User: How does a small helical binder cover a greasy patch bordered by charged side chains and exposed loop backbone? That is the problem posed by UPF0251 protein VPA0321 from Vibrio parahaemolyticus serotype O3:K6.

Target: MARPKIERRICGRAAHHCFKPNGVPFHQLEQVAILPEELEALRLADLEGLSQQQAADQMGISRQTFGNTVKSARFKVAKSLVEGHALVFPNEESNL

Starting 73-residue minibinder: MEELFREALEKGKKSKSPRNRRFYEFLMSFVEDFLQQPKSESEERKGKIILTTAFRIFLEMVEEEMEEEAASQ

Reply: It has to bury nonpolar surface without stranding polar groups. Each mutant here carries substitutions in the binder and is compared with the incumbent, the best design so far. Structures and outcomes alike are computed: a prediction, not an assay, decides each verdict.

User: Binder Asp33 touches target Asn22 and Arg56 salt-bridges target Asp46, while Glu43 and Ala54 only graze the surface. True or false: p.Asp33Thr/p.Glu43Thr/p.Ala54Phe/p.Arg56Lys would favor binding.

Reply: False; predicted binding is about the same, so the incumbent stays. Thr33 hydrogen-bonds to the target backbone at Lys20 and Asn22, and Lys56 keeps the salt bridge. Phe54 reaches target Phe19, Val77 and Leu81, but binder Phe26 slides off Leu81, so gains and losses may cancel.

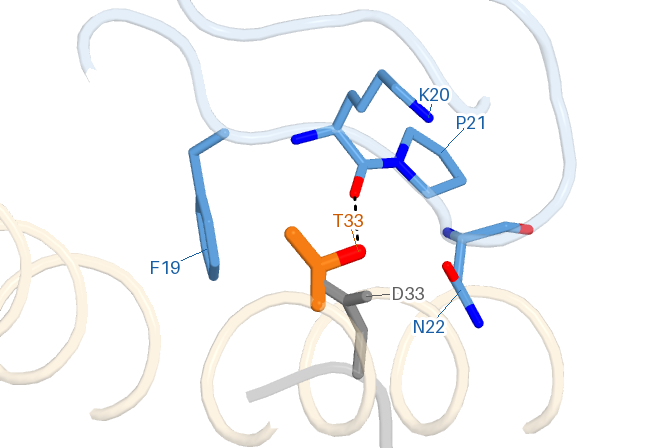
Binder p.Asp33Thr is shown by target Phe19 to Asn22, with the old side chain gray, the new one orange and target residues blue. Dashes in these pictures mark polar contacts in a single prediction; the text counts only contacts that most of the models share.

User: Binder Phe26 rests on target Leu81 and Val82, and Ile50 on target Phe19, Val77, Leu87 and Phe89. Thr53 and Arg56 hydrogen-bond to target Asp46. Hypothetically, would p.Phe26Val/p.Ile50Tyr/p.Thr53Met/p.Arg56Tyr make binding worse or better?

Reply: Far worse, by prediction. The mutant cannot be placed reliably, so its contacts are unknown. Larger side chains at 50 and 53 may crowd the interface, and methionine cannot donate threonine's hydrogen bond.

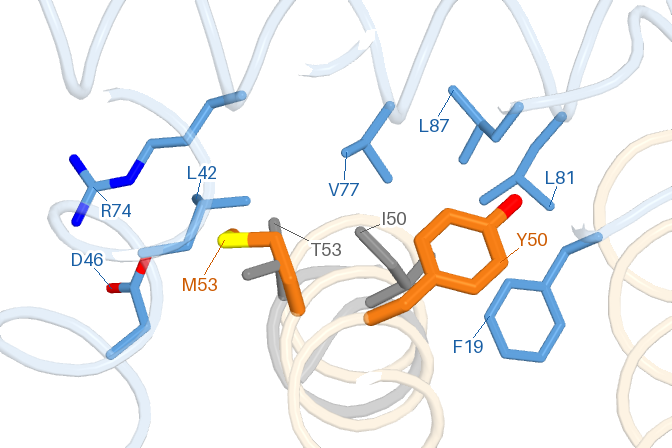
Binder p.Ile50Tyr/p.Thr53Met is shown among target Phe19, Leu42, Asp46 and Val77.

User: Alone, p.Asp33Gly removes the side chain lying against target Asn22. Does it help or hurt?

Reply: Neither, as modelled, and it is not kept. Gly33 hardly reaches target Asn22, but binder Gln37 picks up a hydrogen bond there, perhaps compensating.

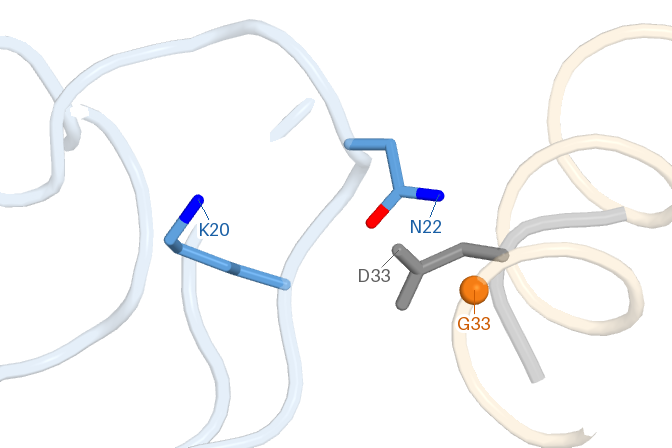
Binder p.Asp33Gly is shown beside target Lys20 and Asn22.

User: Binder Phe23 and Phe26 cover target Leu81 and Val82, Lys46 lies on target Leu39 and Phe89, and Glu60 brushes target Arg74. Is p.Phe23Ala/p.Phe26Asn/p.Lys46Leu/p.Glu60Lys a tighter or a looser binder?

Reply: Tighter, by prediction, and it becomes the incumbent. Leu46 meets the same nonpolar pair without bringing a charge. Ala23 still touches target Leu81, Asn26 hydrogen-bonds to that residue's backbone, and binder Leu27 joins them, while Lys60 makes no lasting contact. Smaller side chains may let the second helix settle closer, though no single substitution can take the credit.

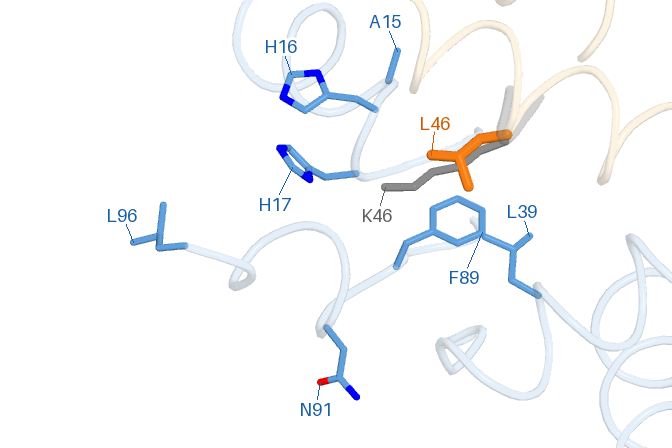
Binder p.Lys46Leu is shown with target His17, Leu39 and Phe89.

User: Binder Asp33 now salt-bridges target Lys20, Glu43 hydrogen-bonds to target His16, Leu46 meets target Leu39 and Phe89, and Arg56 holds target Asp46. Is p.Asp33Gly/p.Glu43Leu/p.Leu46Ile/p.Arg56Lys an upgrade?

Reply: No, more of a predicted sidegrade, so the incumbent stands. Leu43 and Ile46 both reach target Phe19, but the Lys20 bridge and His16 bonds disappear. Nonpolar packing seems to replace polar contacts about evenly.

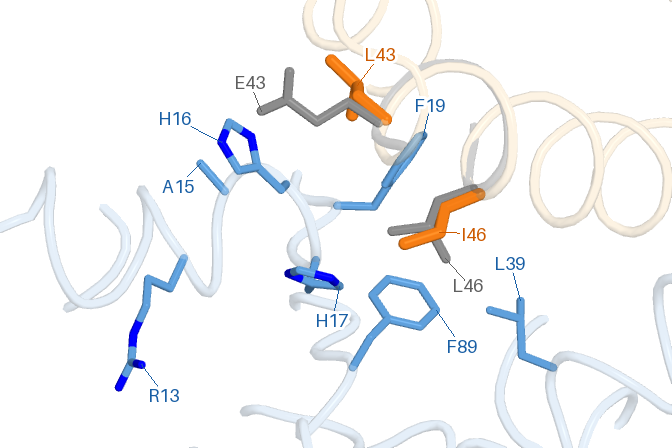
Binder p.Glu43Leu/p.Leu46Ile is shown near target His16, Phe19, Leu39 and Phe89.

User: Binder Arg22 touches target Val82 and Gln36 skims target Asn22. Ile50 nestles among target Phe19, Leu39, Leu87 and Phe89, and Thr53 among target Leu42, Asp46 and Val77. True or false: p.Arg22Leu/p.Gln36Leu/p.Ile50Leu/p.Thr53His would favor binding.

Reply: False; it is predicted to disfavor binding greatly, and no trustworthy arrangement emerges. Positions 50 and 53 again change together, suggesting strict shape requirements at one or both, although the other substitutions could contribute.

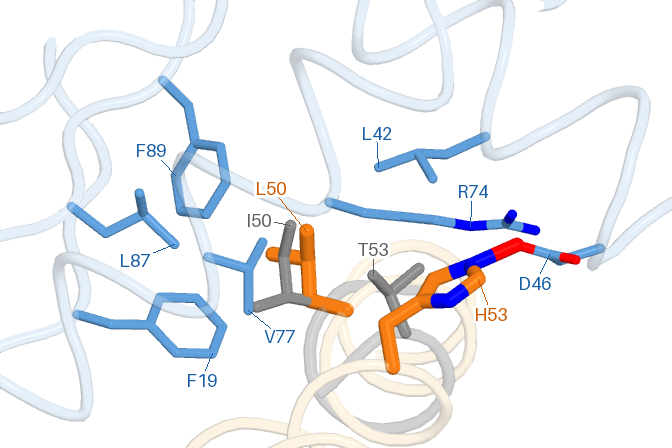
Binder p.Ile50Leu/p.Thr53His is shown among target Phe19, Leu42, Asp46 and Phe89.

User: Binder Ser29 hydrogen-bonds to the backbone of target Asn22, and Phe30 spans target Phe19 to Pro21, Ser80 and Leu81. Glu43 engages target His16, and Met61 grazes target Val82. Would p.Ser29Tyr/p.Phe30His/p.Glu43Thr/p.Met61Leu make binding worse or better?

Reply: Slightly worse, as computed. Tyr29 and Thr43 lose their predecessors' hydrogen bonds. His30 bonds to the backbone of target Lys20 but leaves Pro21, Ser80 and Leu81, which probably makes for an unfavorable trade.

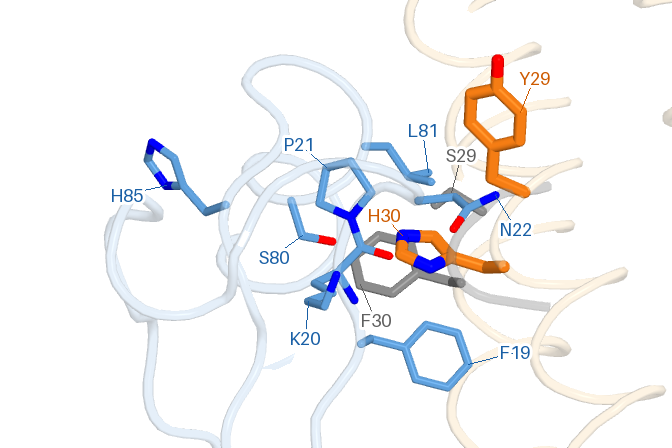
Binder p.Ser29Tyr/p.Phe30His is shown with target Phe19 to Asn22, Ser80 and Leu81.

User: Binder Phe58, on the third helix, only just reaches target Leu81. Does p.Phe58Ile help or hurt?

Reply: It helps in the prediction and is carried forward. Ile58 sits against target Leu81, while binder Ala23 gains target Val82 and binder Glu32 hydrogen-bonds to target Asn22. This substitution earns the credit alone; a compact, branched side chain plausibly seats the helices better than a flat ring.

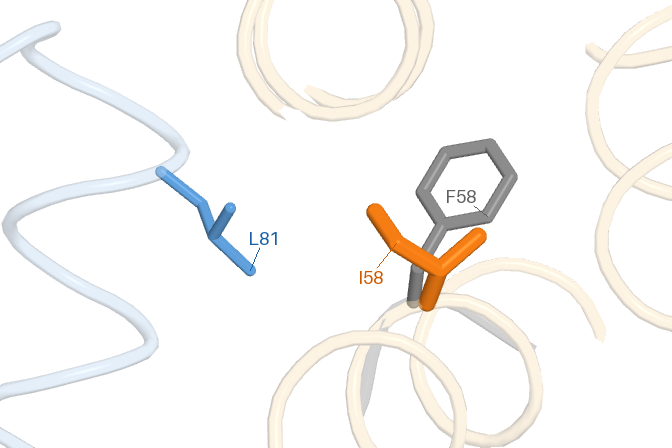
Binder p.Phe58Ile is shown next to target Leu81.

User: Binder Phe30 and Leu51 both contact target Phe19, Asp33 pairs with target Lys20, and Pro38 has no regular partner. Is p.Phe30Met/p.Asp33Gly/p.Pro38Glu/p.Leu51Phe tighter or looser?

Reply: Neither; expected affinity roughly matches the incumbent, which stays. Met30 touches target Lys20, Pro21 and Leu81, and Phe51 retains target Phe19. The salt bridge and hydrogen bonds to target Asn22 are lost, perhaps offset by new contacts with target Glu7 and Ile10.

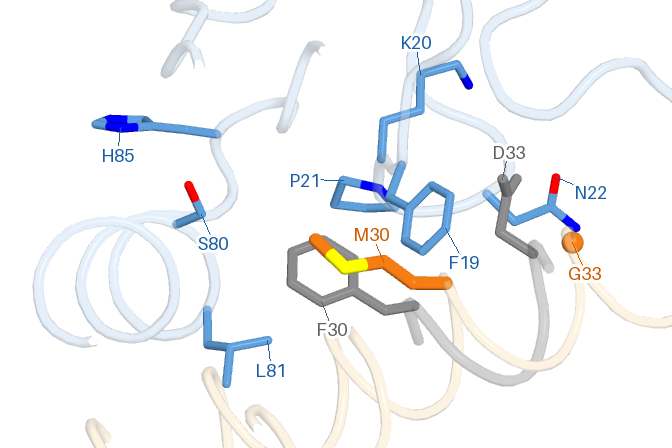
Binder p.Phe30Met/p.Asp33Gly is shown by target Phe19 to Asn22 and Leu81.

User: Binder Ile49 lies along a target helix, against its Leu39, Leu42 and Arg43. Is p.Ile49Gln an upgrade?

Reply: No, a large predicted downgrade. Gln49 keeps target Arg43 and hydrogen-bonds to the backbone of target Leu39, but stops packing against both leucines. Burying an amide costs it its bonds to water, and the new hydrogen bond apparently cannot repay both that and the lost packing.

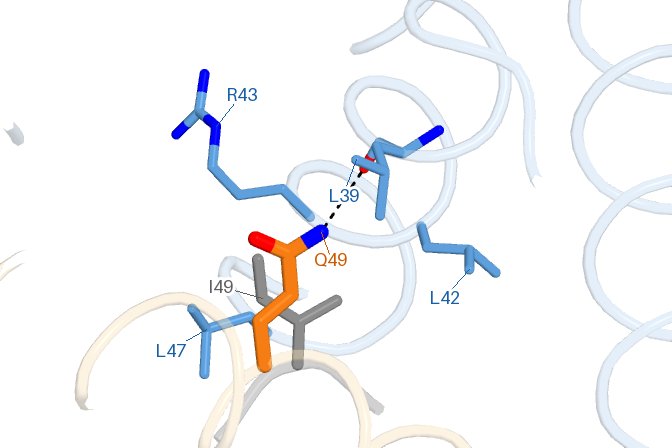
Binder p.Ile49Gln is shown against target Leu39, Leu42, Arg43 and Leu47.

User: Binder Ala8 is off the interface, Ala23 touches target Leu81 and Val82, Asn26 bonds to the backbone of target Leu81, and Asp33 pairs with target Lys20. True or false: p.Ala8Val/p.Ala23Phe/p.Asn26Arg/p.Asp33Asn would favor binding.

Reply: False; modelled binding is far weaker. Phe23 regains target Ala78, but Arg26 lacks the backbone bond, Asn33 lacks the salt bridge, and binder Arg19 and Leu27 lose hold of target Val82 and Leu81. Bulk at 23 and 26 may prop the helix away.

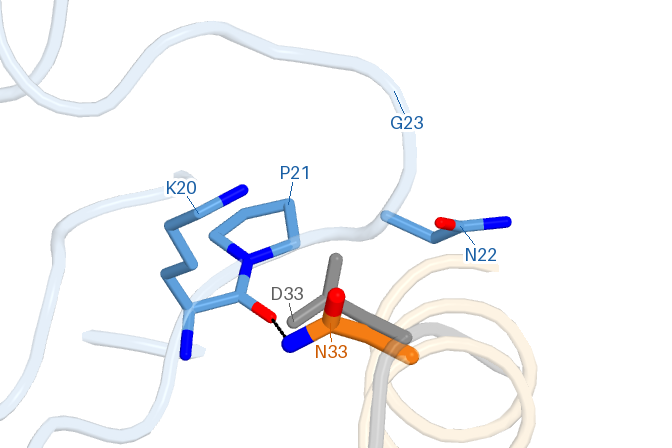
Binder p.Asp33Asn is shown beside target Lys20 to Gly23.

User: Binder Phe30 and Phe34 share target Phe19, while Gly12 and Gln37 make no consistent contact. Hypothetically, would p.Gly12Ala/p.Phe30Met/p.Phe34Trp/p.Gln37Ala make binding worse or better?

Reply: Better, by prediction, making this the incumbent. Met30 spans target Phe19 to Pro21, Leu81 and Gly84, and Trp34 offers target Phe19 a broader ring. That pairing may fit more snugly, and Ala12 may steady the first helix. The contacts change too little to settle it, and Met30 brings no net gain with its earlier companions.

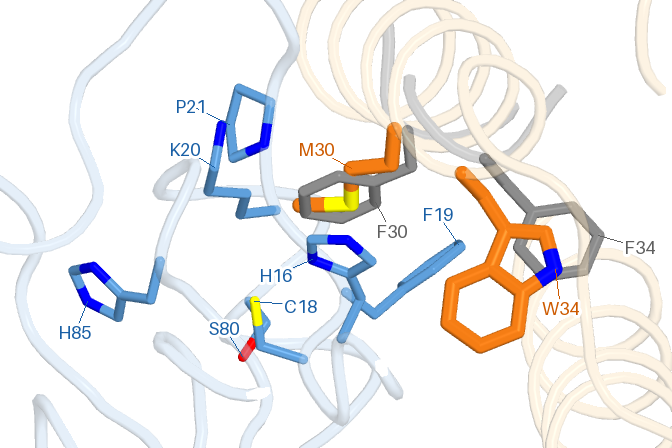
Binder p.Phe30Met/p.Phe34Trp is shown around target Phe19, Lys20 and Pro21.

User: Binder Asp33 still pairs with target Lys20, Ser42 is free, Glu43 touches target His17, and Lys48 leans on target Leu47. Does p.Asp33Gly/p.Ser42Glu/p.Glu43Met/p.Lys48Glu help or hurt?

Reply: It hurts predicted binding. Glu42 hydrogen-bonds to target His17 and Met43 reaches target Phe19, but binder Met30 loses that ring, and Gly33 and Glu48 scarcely touch the target. A looser grip on the target loop may be responsible, though Gly33 also appears in neutral mutants.

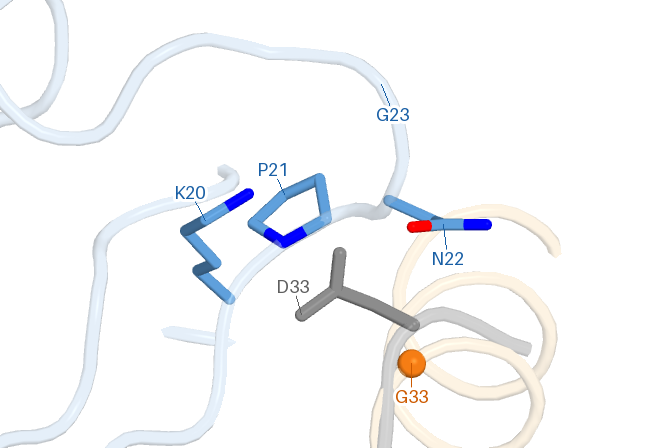
Binder p.Asp33Gly is shown with target Lys20 to Gly23.

User: Binder Met30 and Trp34 flank target Phe19, Ala54 touches target Leu81, and Ser42 remains unpartnered. Is p.Met30Tyr/p.Trp34Val/p.Ser42Trp/p.Ala54Val tighter or looser?

Reply: Much looser, as computed. Tyr30 hydrogen-bonds to the target backbone at Ser80 and His85, Trp42 lies along the target's tail, and both valines keep the old partners. However, binder Arg22 and Ser29 lose backbone bonds, and Leu27 leaves target Leu81. The second helix may be displaced, with Val34 covering less of target Phe19.

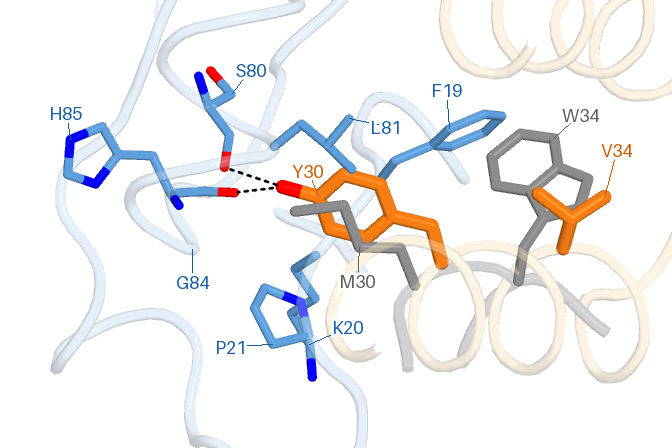
Binder p.Met30Tyr/p.Trp34Val is shown among target Phe19, Ser80, Leu81 and His85.

User: Binder Lys48 rests against target Leu47. Is p.Lys48Met an upgrade?

Reply: No, a sidegrade in the prediction, and it is not kept. Met48 only brushes target Leu47, so the greasier side chain probably buries little at this edge.

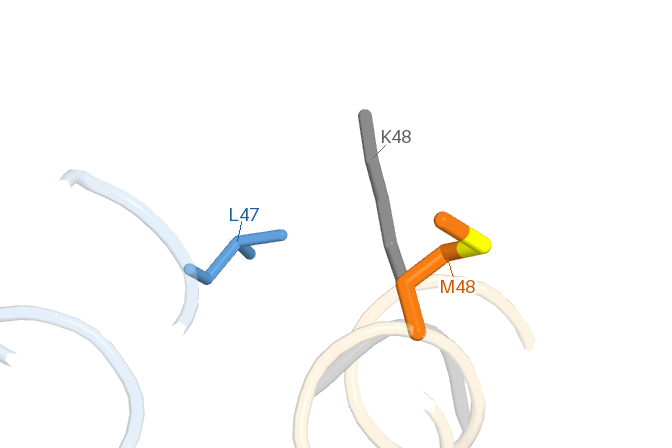
Binder p.Lys48Met is shown beside target Leu47.

User: Which design comes out best overall?

Reply: The one combining p.Phe23Ala/p.Phe26Asn/p.Lys46Leu/p.Glu60Lys, p.Phe58Ile and p.Gly12Ala/p.Phe30Met/p.Phe34Trp/p.Gln37Ala. It is predicted to bind far better than the start, with a confidently modelled interface.

Final design: MEELFREALEKAKKSKSPRNRRAYENLMSMVEDWLQAPKSESEERLGKIILTTAFRIILKMVEEEMEEEAASQ

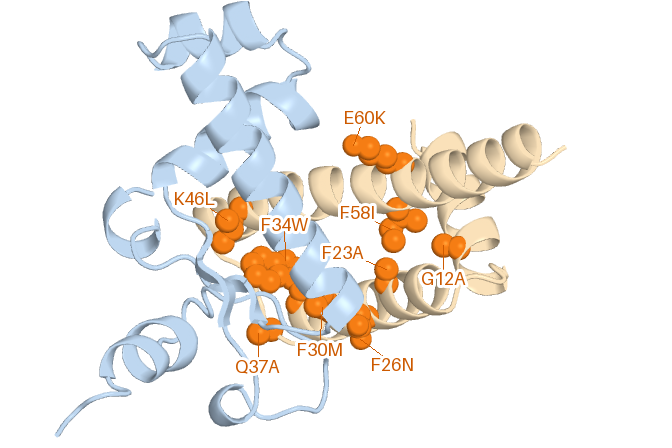
The final complex is shown with the target pale blue, the binder pale orange and side chains that differ from the start as orange spheres.

User: So what does this target want from a binder?

Reply: On the binder's third helix, the predictions favor aliphatic side chains: Leu46, Ile49 and Ile50 over target Phe19, Leu39, Leu42 and Phe89, and Ile57 and Ile58 against target Leu81. Beside them, binder Thr53 and Arg56 hydrogen-bond to target Asp46. The evidence is cleanest for isoleucine at 49 and 58, where substitutions occur alone.

On the second helix, they favor small Ala23 and backbone-bonding Asn26 at target Leu81, Met30 and Trp34 around target Phe19, and polar partners such as Ser29 for the target loop at Asn22. Binder Lys48, and Asp33 in the starting design, tolerate replacement.

They disfavor polar glutamine at binder position 49. Less certainly, because the substitutions come in groups, they also disfavor reshaping 50 and 53, restoring bulk at 23 and 26, and putting a polar ring at 30 or a small side chain at 34. Extra contacts at the rim do not appear to make up for disturbing this core.